Client: The target is a helix-turn-helix transcriptional regulator from Pseudomonas.

Target sequence: MVSIQNNKKGNKRSQKNLHLSERTLKAIVDYIESEISLAISVSEMAEIATQSRFYFARTFRASTGRSPQSYVLDSRLRRAEFLLSETDISLSKIANDSGFNSHSYFTTTFKKRIGITPGQYRDLHR

Starting nanobody sequence: ELQLVESGGGLVQAGGSLTVSCAASGDISNIKAMGWSRQAPGKERELVAEITRSGSALYADTVKGRFTISRDNAKNTLYLQMNSLKPEDTAMYYCAARKKRGGFLDWHWGQGTQVTVSG

Structure prediction before any mutation:
Amino acid sequence: MVSIQNNKKGNKRSQKNLHLSERTLKAIVDYIESEISLAISVSEMAEIATQSRFYFARTFRASTGRSPQSYVLDSRLRRAEFLLSETDISLSKIANDSGFNSHSYFTTTFKKRIGITPGQYRDLHR
Amino acid sequence: ELQLVESGGGLVQAGGSLTVSCAASGDISNIKAMGWSRQAPGKERELVAEITRSGSALYADTVKGRFTISRDNAKNTLYLQMNSLKPEDTAMYYCAARKKRGGFLDWHWGQGTQVTVSG
């Protein structure tokens, strides 16, 4: 028997057999990116996968190494990096266009995940 | 497909020097910046240094004055020269690239090269 075991313990090795298909994962990523400036629902991501929210969280993490919420946050940060490097729009507008509800949360989160502030990032790319 | 391959890691005594390198190959278009991050056992990955296409560089405070990032555009190779090494510099060192794609900067990583500083 191929060693696909339906082990419900939830460790990393047992979850390798619970992957989303490449087609489904692409559809979810496309949804996230098209909606990046708006609210993004984990329930809608799960609906794209035709899975319950509980099951989706497990298969998404097995496929990407990240929770759905963390993946969305990282996507917003990748959008912000693009806007900081390629445009002169204000930091406040970048926060909004990247889907952050507040400028202060954007700045704090950006520094925590990227390692420097948005302003420092922009200055590096000048 | 962009590929990043690190090399040059190894064992070195405290106070010594080491240079790690990263060869970029494949789809190298639209790379906006390259850099180095590191991860010690039990710790989160942290930024070490980043350099833009124009040559502007930024360093983490913990390595300023000791490490120098540079790139050779003709060879598509990134370097990190590490001097005055300390045991706390022991980590897996990852090459990173920020590649522009459709309104996003995507992160690309190599598999890493181990640097171990003893003494």

Consultant: All the structures and binding outcomes here are computed predictions, and none is a measurement.

Client: Numbering each chain sequentially, what happens with tyrosine in place of Lys100, in the binder's CDR3?

Consultant: It ranks far worse than the starting design, our baseline. Lys100 lies against the target's Phe82 and Glu86 and forms a salt bridge with the glutamate. Tyrosine trades that flexible, charged chain for a bulky ring, which may fit poorly, but the variant has no reliable placement to inspect.

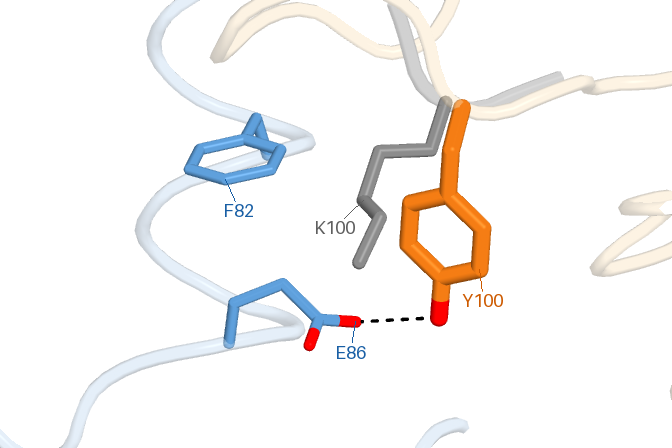
Tyrosine in place of Lys100 near target Phe82 and Glu86, with the old side chain gray, the new one orange and target residues blue. These views use one predicted model apiece and draw its polar contacts as dashes; the text counts only contacts that most of the models share.

Client: And leucine in place of Phe104, in the same loop?

Consultant: That comes out far behind in the prediction. The phenylalanine ring nestles among the target's Glu33, Ile36, Arg78 and Arg79, whereas the leucine variant's position is uncertain. Leucine is also hydrophobic, so the ring's size and flat shape probably matter.

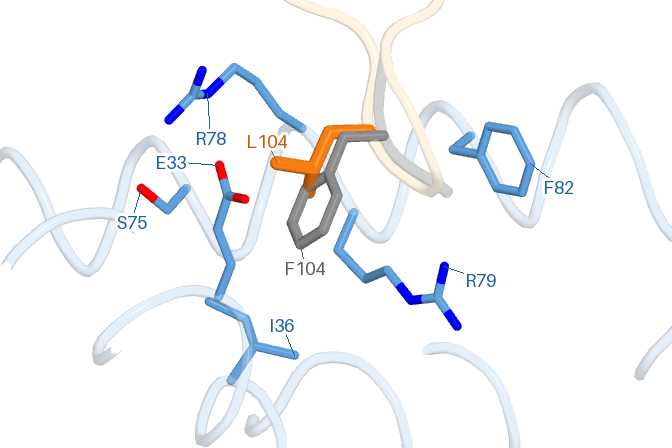
Leucine in place of Phe104, with target Glu33, Ile36, Arg78 and Arg79.

Client: What about serine in place of Asp106?

Consultant: It is predicted to diminish binding sharply. Asp106 in CDR3 pairs with the target's Arg78. Neutral serine cannot form that salt bridge, and no dependable complex emerges, though that does not prove the bridge is the cause.

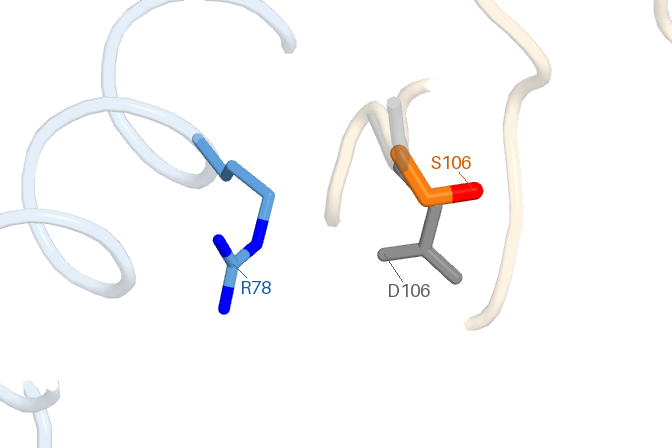
Serine in place of Asp106, with target Arg78.

Client: How does leucine in place of Lys100 fare?

Consultant: It ranks about level, so the baseline stays. Leucine gives up the salt bridge but still rests against target Phe82 and Glu86. That suggests fit matters more than charge here, and that tyrosine's trouble is its shape.

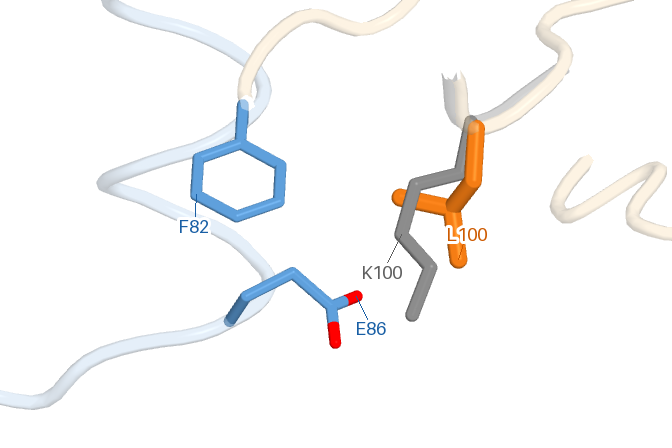
Leucine in place of Lys100, with target Phe82 and Glu86.

Client: What does alanine in place of Gly103 do in CDR3?

Consultant: The ranking hardly moves, and glycine stays. The backbone hydrogen bond to target Arg79 survives, and the added methyl meets Phe82. Elsewhere, binder Lys100 stops pressing on Glu86, and target Arg78 loses both its bridge to Asp106 and its close approach to the like-charged Arg101. Gains and losses may cancel.

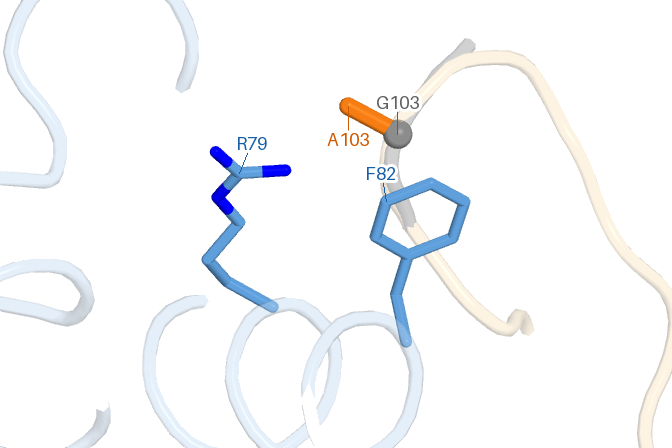
Alanine in place of Gly103, with target Arg79 and Phe82.

Client: And serine in place of Arg98?

Consultant: It comes out roughly even and is not kept. Arg98 in CDR3 forms a salt bridge with target Glu81, while serine makes no lasting contact. The binder shifts, and its Trp107 no longer packs against Arg78 and Glu81. The contacts don't explain why this costs so little.

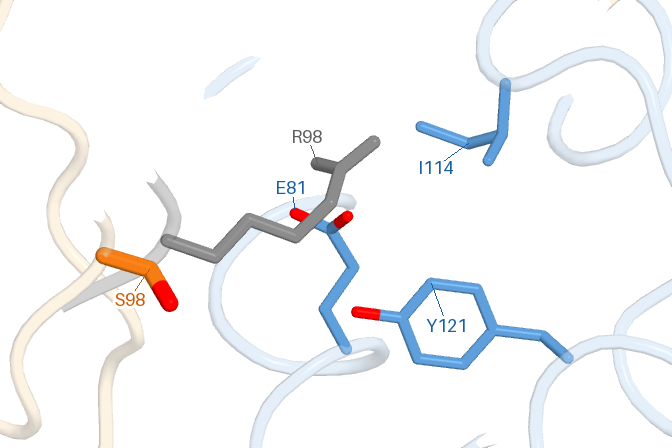
Serine in place of Arg98, with target Glu81, Ile114 and Tyr121.

Client: What about threonine in place of Arg101?

Consultant: This variant ranks far lower. Arg101 reaches from CDR3 to pair with target Glu33, despite the positive Arg78 nearby. Threonine leaves the binder without a convincing placement, plausibly because it lacks both the reach and the charge.

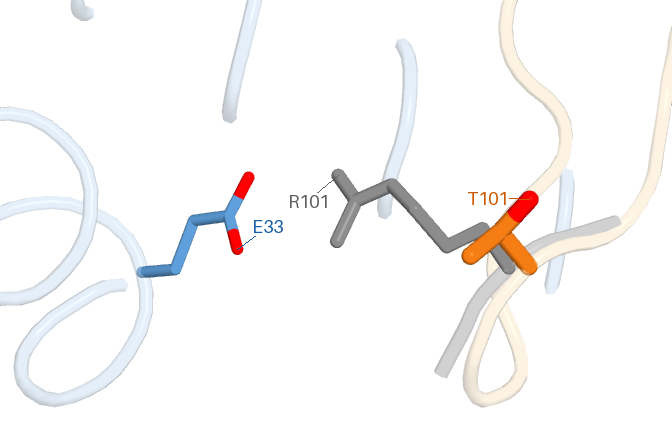
Threonine in place of Arg101, laid onto the baseline's pose, with target Glu33.

Client: Over in CDR2, how does arginine in place of Ser56 do?

Consultant: Predicted binding is essentially unchanged, and the baseline stands. Serine only grazes target Leu124. Arginine lies against it and hydrogen-bonds to the backbone of Asp123, but also approaches the target's Arg126, where repulsion may offset the gain.

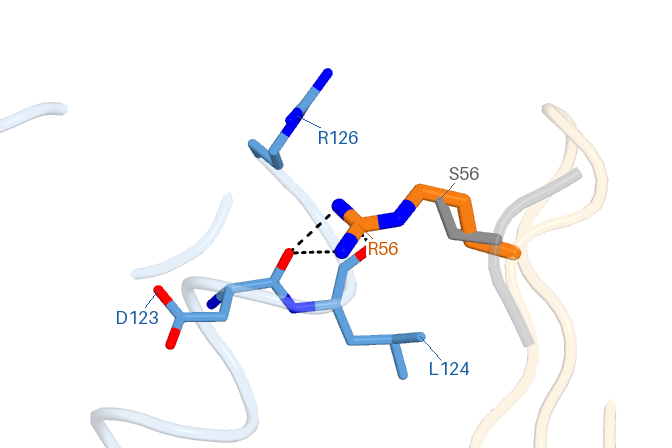
Arginine in place of Ser56, with target Asp123, Leu124 and Arg126.

Client: What about lysine in place of Arg101 together with arginine in place of Phe104?

Consultant: The pair ranks far worse. The baseline's bridge to target Glu33 and its aromatic packing give way to an uncertain complex. Losing the ring is a reasonable suspect, given the leucine result at 104, but the two changes cannot be separated.

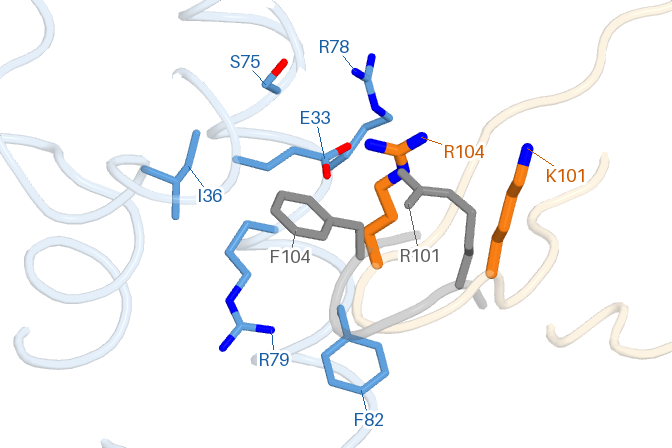
Lysine in place of Arg101 and arginine in place of Phe104, with target Glu33, Ile36, Arg78 and Arg79.

Client: And asparagine in place of Ser56 with isoleucine in place of Leu105?

Consultant: That comes out far ahead in the prediction and becomes the baseline. Where serine only brushes target Leu124, asparagine hydrogen-bonds to its backbone, without bringing a charge near Arg126. In CDR3, isoleucine keeps leucine's backbone-to-backbone hydrogen bond with target Arg78 and its packing against Glu81 and Phe82. Binder Trp107 also gains contact with target Leu77. The new bond may help, and isoleucine's branching near the backbone may steady the loop, but neither change can be credited alone.

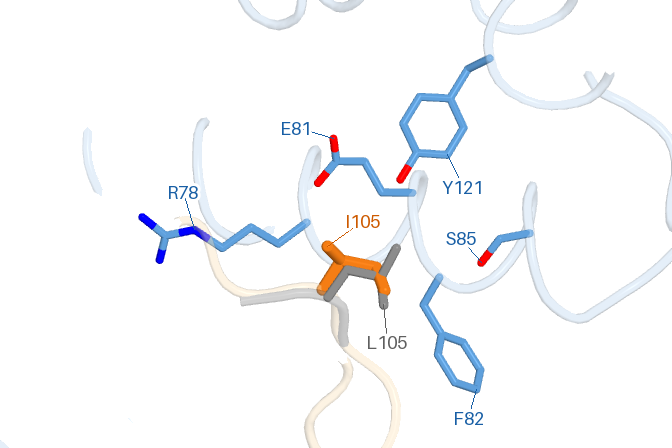
Isoleucine in place of Leu105, with target Arg78, Glu81 and Phe82.

Client: What does serine in place of Ala33 do in CDR1?

Consultant: It ranks higher and joins the baseline. Alanine scarcely reaches target His125, while serine's hydroxyl hydrogen-bonds to it. Binder Glu50 loses its own hydrogen bond to that histidine, so the gain may reflect a better-placed partner.

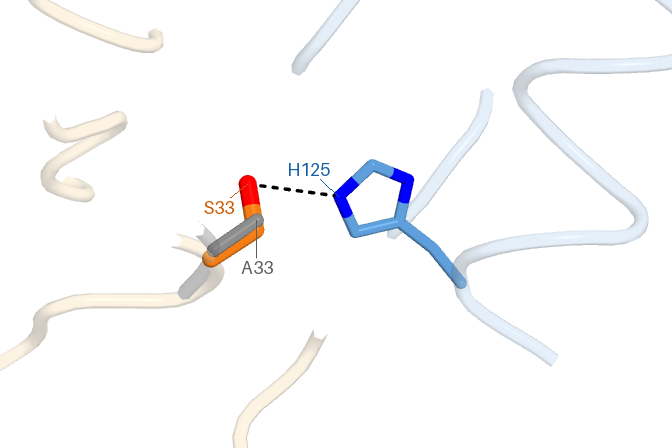
Serine in place of the binder's Ala33, with target His125.

Client: How about leucine in place of Gly103 plus leucine in place of Ile105?

Consultant: Together they are predicted to diminish binding greatly, so neither is kept. Both positions retain their backbone bonds, Leu105 touches the same residues as isoleucine, and Leu103 adds packing against target Arg79 and Phe82. Binder Lys100, however, loses its packing and salt bridge with Glu86. Other variants tolerate each of those losses, so the contacts don't settle the cause.

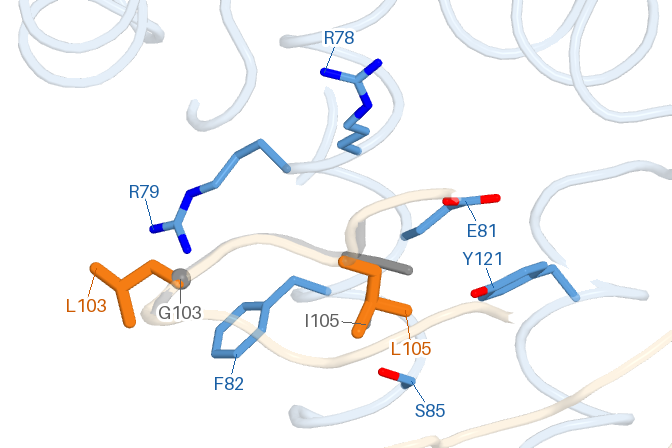
Leucine in place of both Gly103 and Ile105, with target Arg78, Arg79, Glu81 and Phe82.

Client: And histidine in place of Ser33 with phenylalanine in place of Gly102?

Consultant: This ranks far below the baseline. There, Ser33 bonds to target His125, and Gly102 in CDR3 just skims Phe82. With both enlarged, the binder cannot be placed reliably. Histidine may crowd its site, or the loop may need glycine's flexibility.

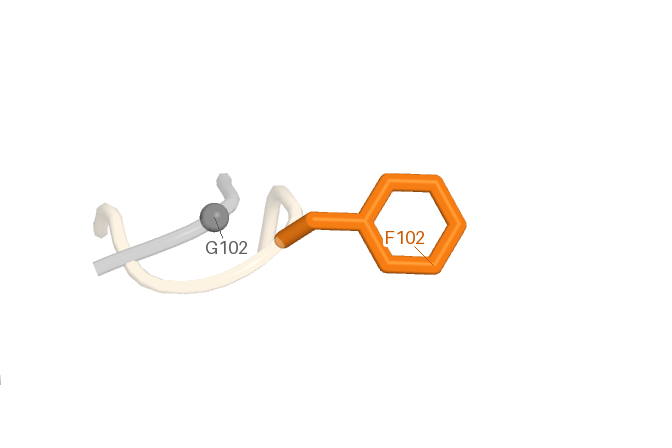
Phenylalanine in place of Gly102, with no target residue close enough to be drawn.

Client: What comes of threonine in place of Ala57 with tyrosine in place of Gly103?

Consultant: It ranks about the same and is not carried forward. Position 57 in CDR2 has only glancing contact with target Leu124 either way. Tyrosine keeps the backbone bond to Arg79 and adds contact with Phe82. As with alanine at 103, target Arg78 parts from both Asp106 and Arg101 of the binder, losing an attraction and a repulsion.

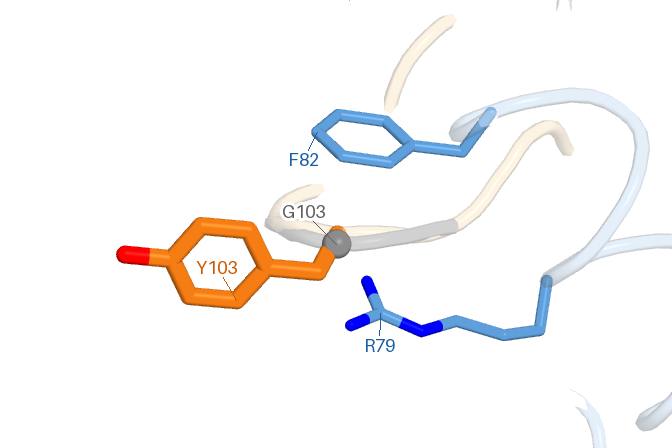
Tyrosine in place of Gly103, with target Arg79 and Phe82.

Client: What about tryptophan in place of Arg101?

Consultant: It falls behind in the prediction, so arginine stays. The salt bridge to target Glu33 disappears, and the ring finds no steady partner. Alongside the threonine result, this suggests that the bridge is worth more than relief from the nearby charge of Arg78.

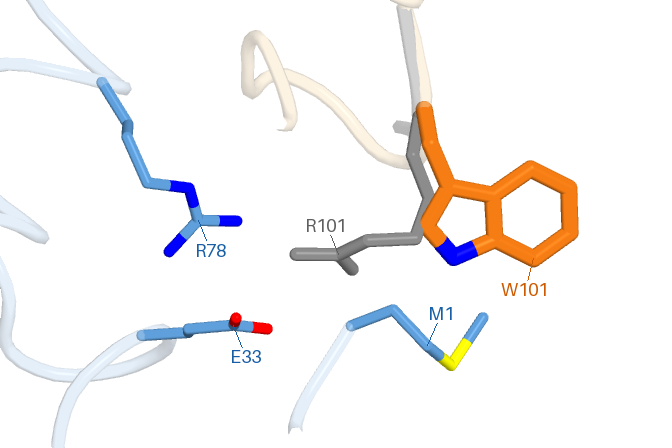
Tryptophan in place of Arg101, with target Met1, Glu33 and Arg78.

Client: And tyrosine in place of Gly103 by itself?

Consultant: It ranks level with the baseline, which keeps glycine. The backbone bond to target Arg79 persists and the ring leans on Phe82, but that extra contact seems to bring no net benefit.

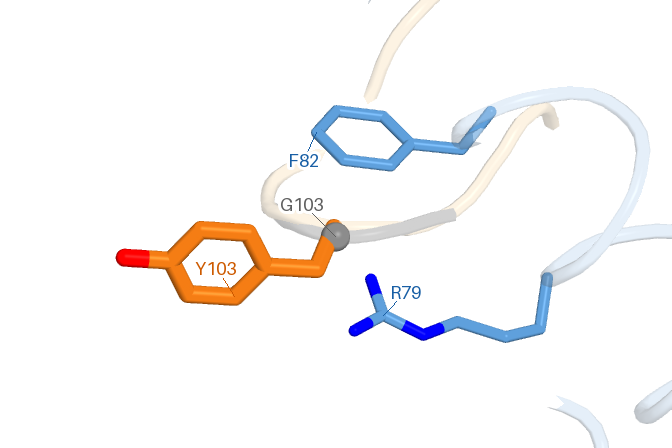
Tyrosine in place of Gly103 as a single change, with target Arg79 and Phe82.

Client: Which design ranks best overall?

Consultant: The one with serine in place of Ala33, asparagine in place of Ser56 and isoleucine in place of Leu105. It ranks far better than the start, and its interface is confidently predicted.

Its sequence is: ELQLVESGGGLVQAGGSLTVSCAASGDISNIKSMGWSRQAPGKERELVAEITRSGNALYADTVKGRFTISRDNAKNTLYLQMNSLKPEDTAMYYCAARKKRGGFIDWHWGQGTQVTVSG

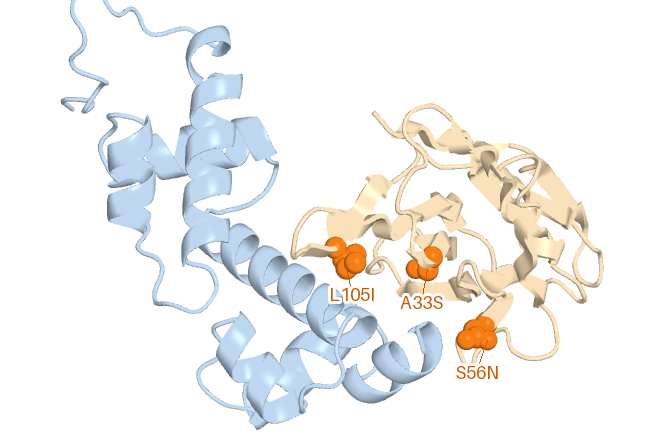
The whole final complex, with the target pale blue, the binder pale orange and the side chains that differ from the start as orange spheres.

Client: So what does this target want from a binder?

Consultant: The predictions favor a CDR3 lying along the target helix from Arg78 to Glu86, held by backbone hydrogen bonds at binder positions 103 and 105. They favor an aromatic ring at 104, a long positive side chain at 101 for target Glu33, and aspartate at 106, although its salt bridge can lapse without cost. Binder Trp107 against Glu81 and Ile114, and Lys32 paired with Glu86, also line the interface, but no variant tests them.

Around target Leu124 and His125, where binder Glu50, Thr52 and Leu58 provide packing, the preference is for compact, neutral hydrogen-bonding groups. That means serine at 33 and asparagine at 56, the latter supported only together with isoleucine at 105.

Leucine at 100, serine at 98 and alanine or tyrosine at 103 are tolerated without gain. The predictions argue against tyrosine at 100, threonine or tryptophan at 101, leucine at 104 and serine at 106. They also disfavor leucines at both 103 and 105, and enlarging 33 and 102 together.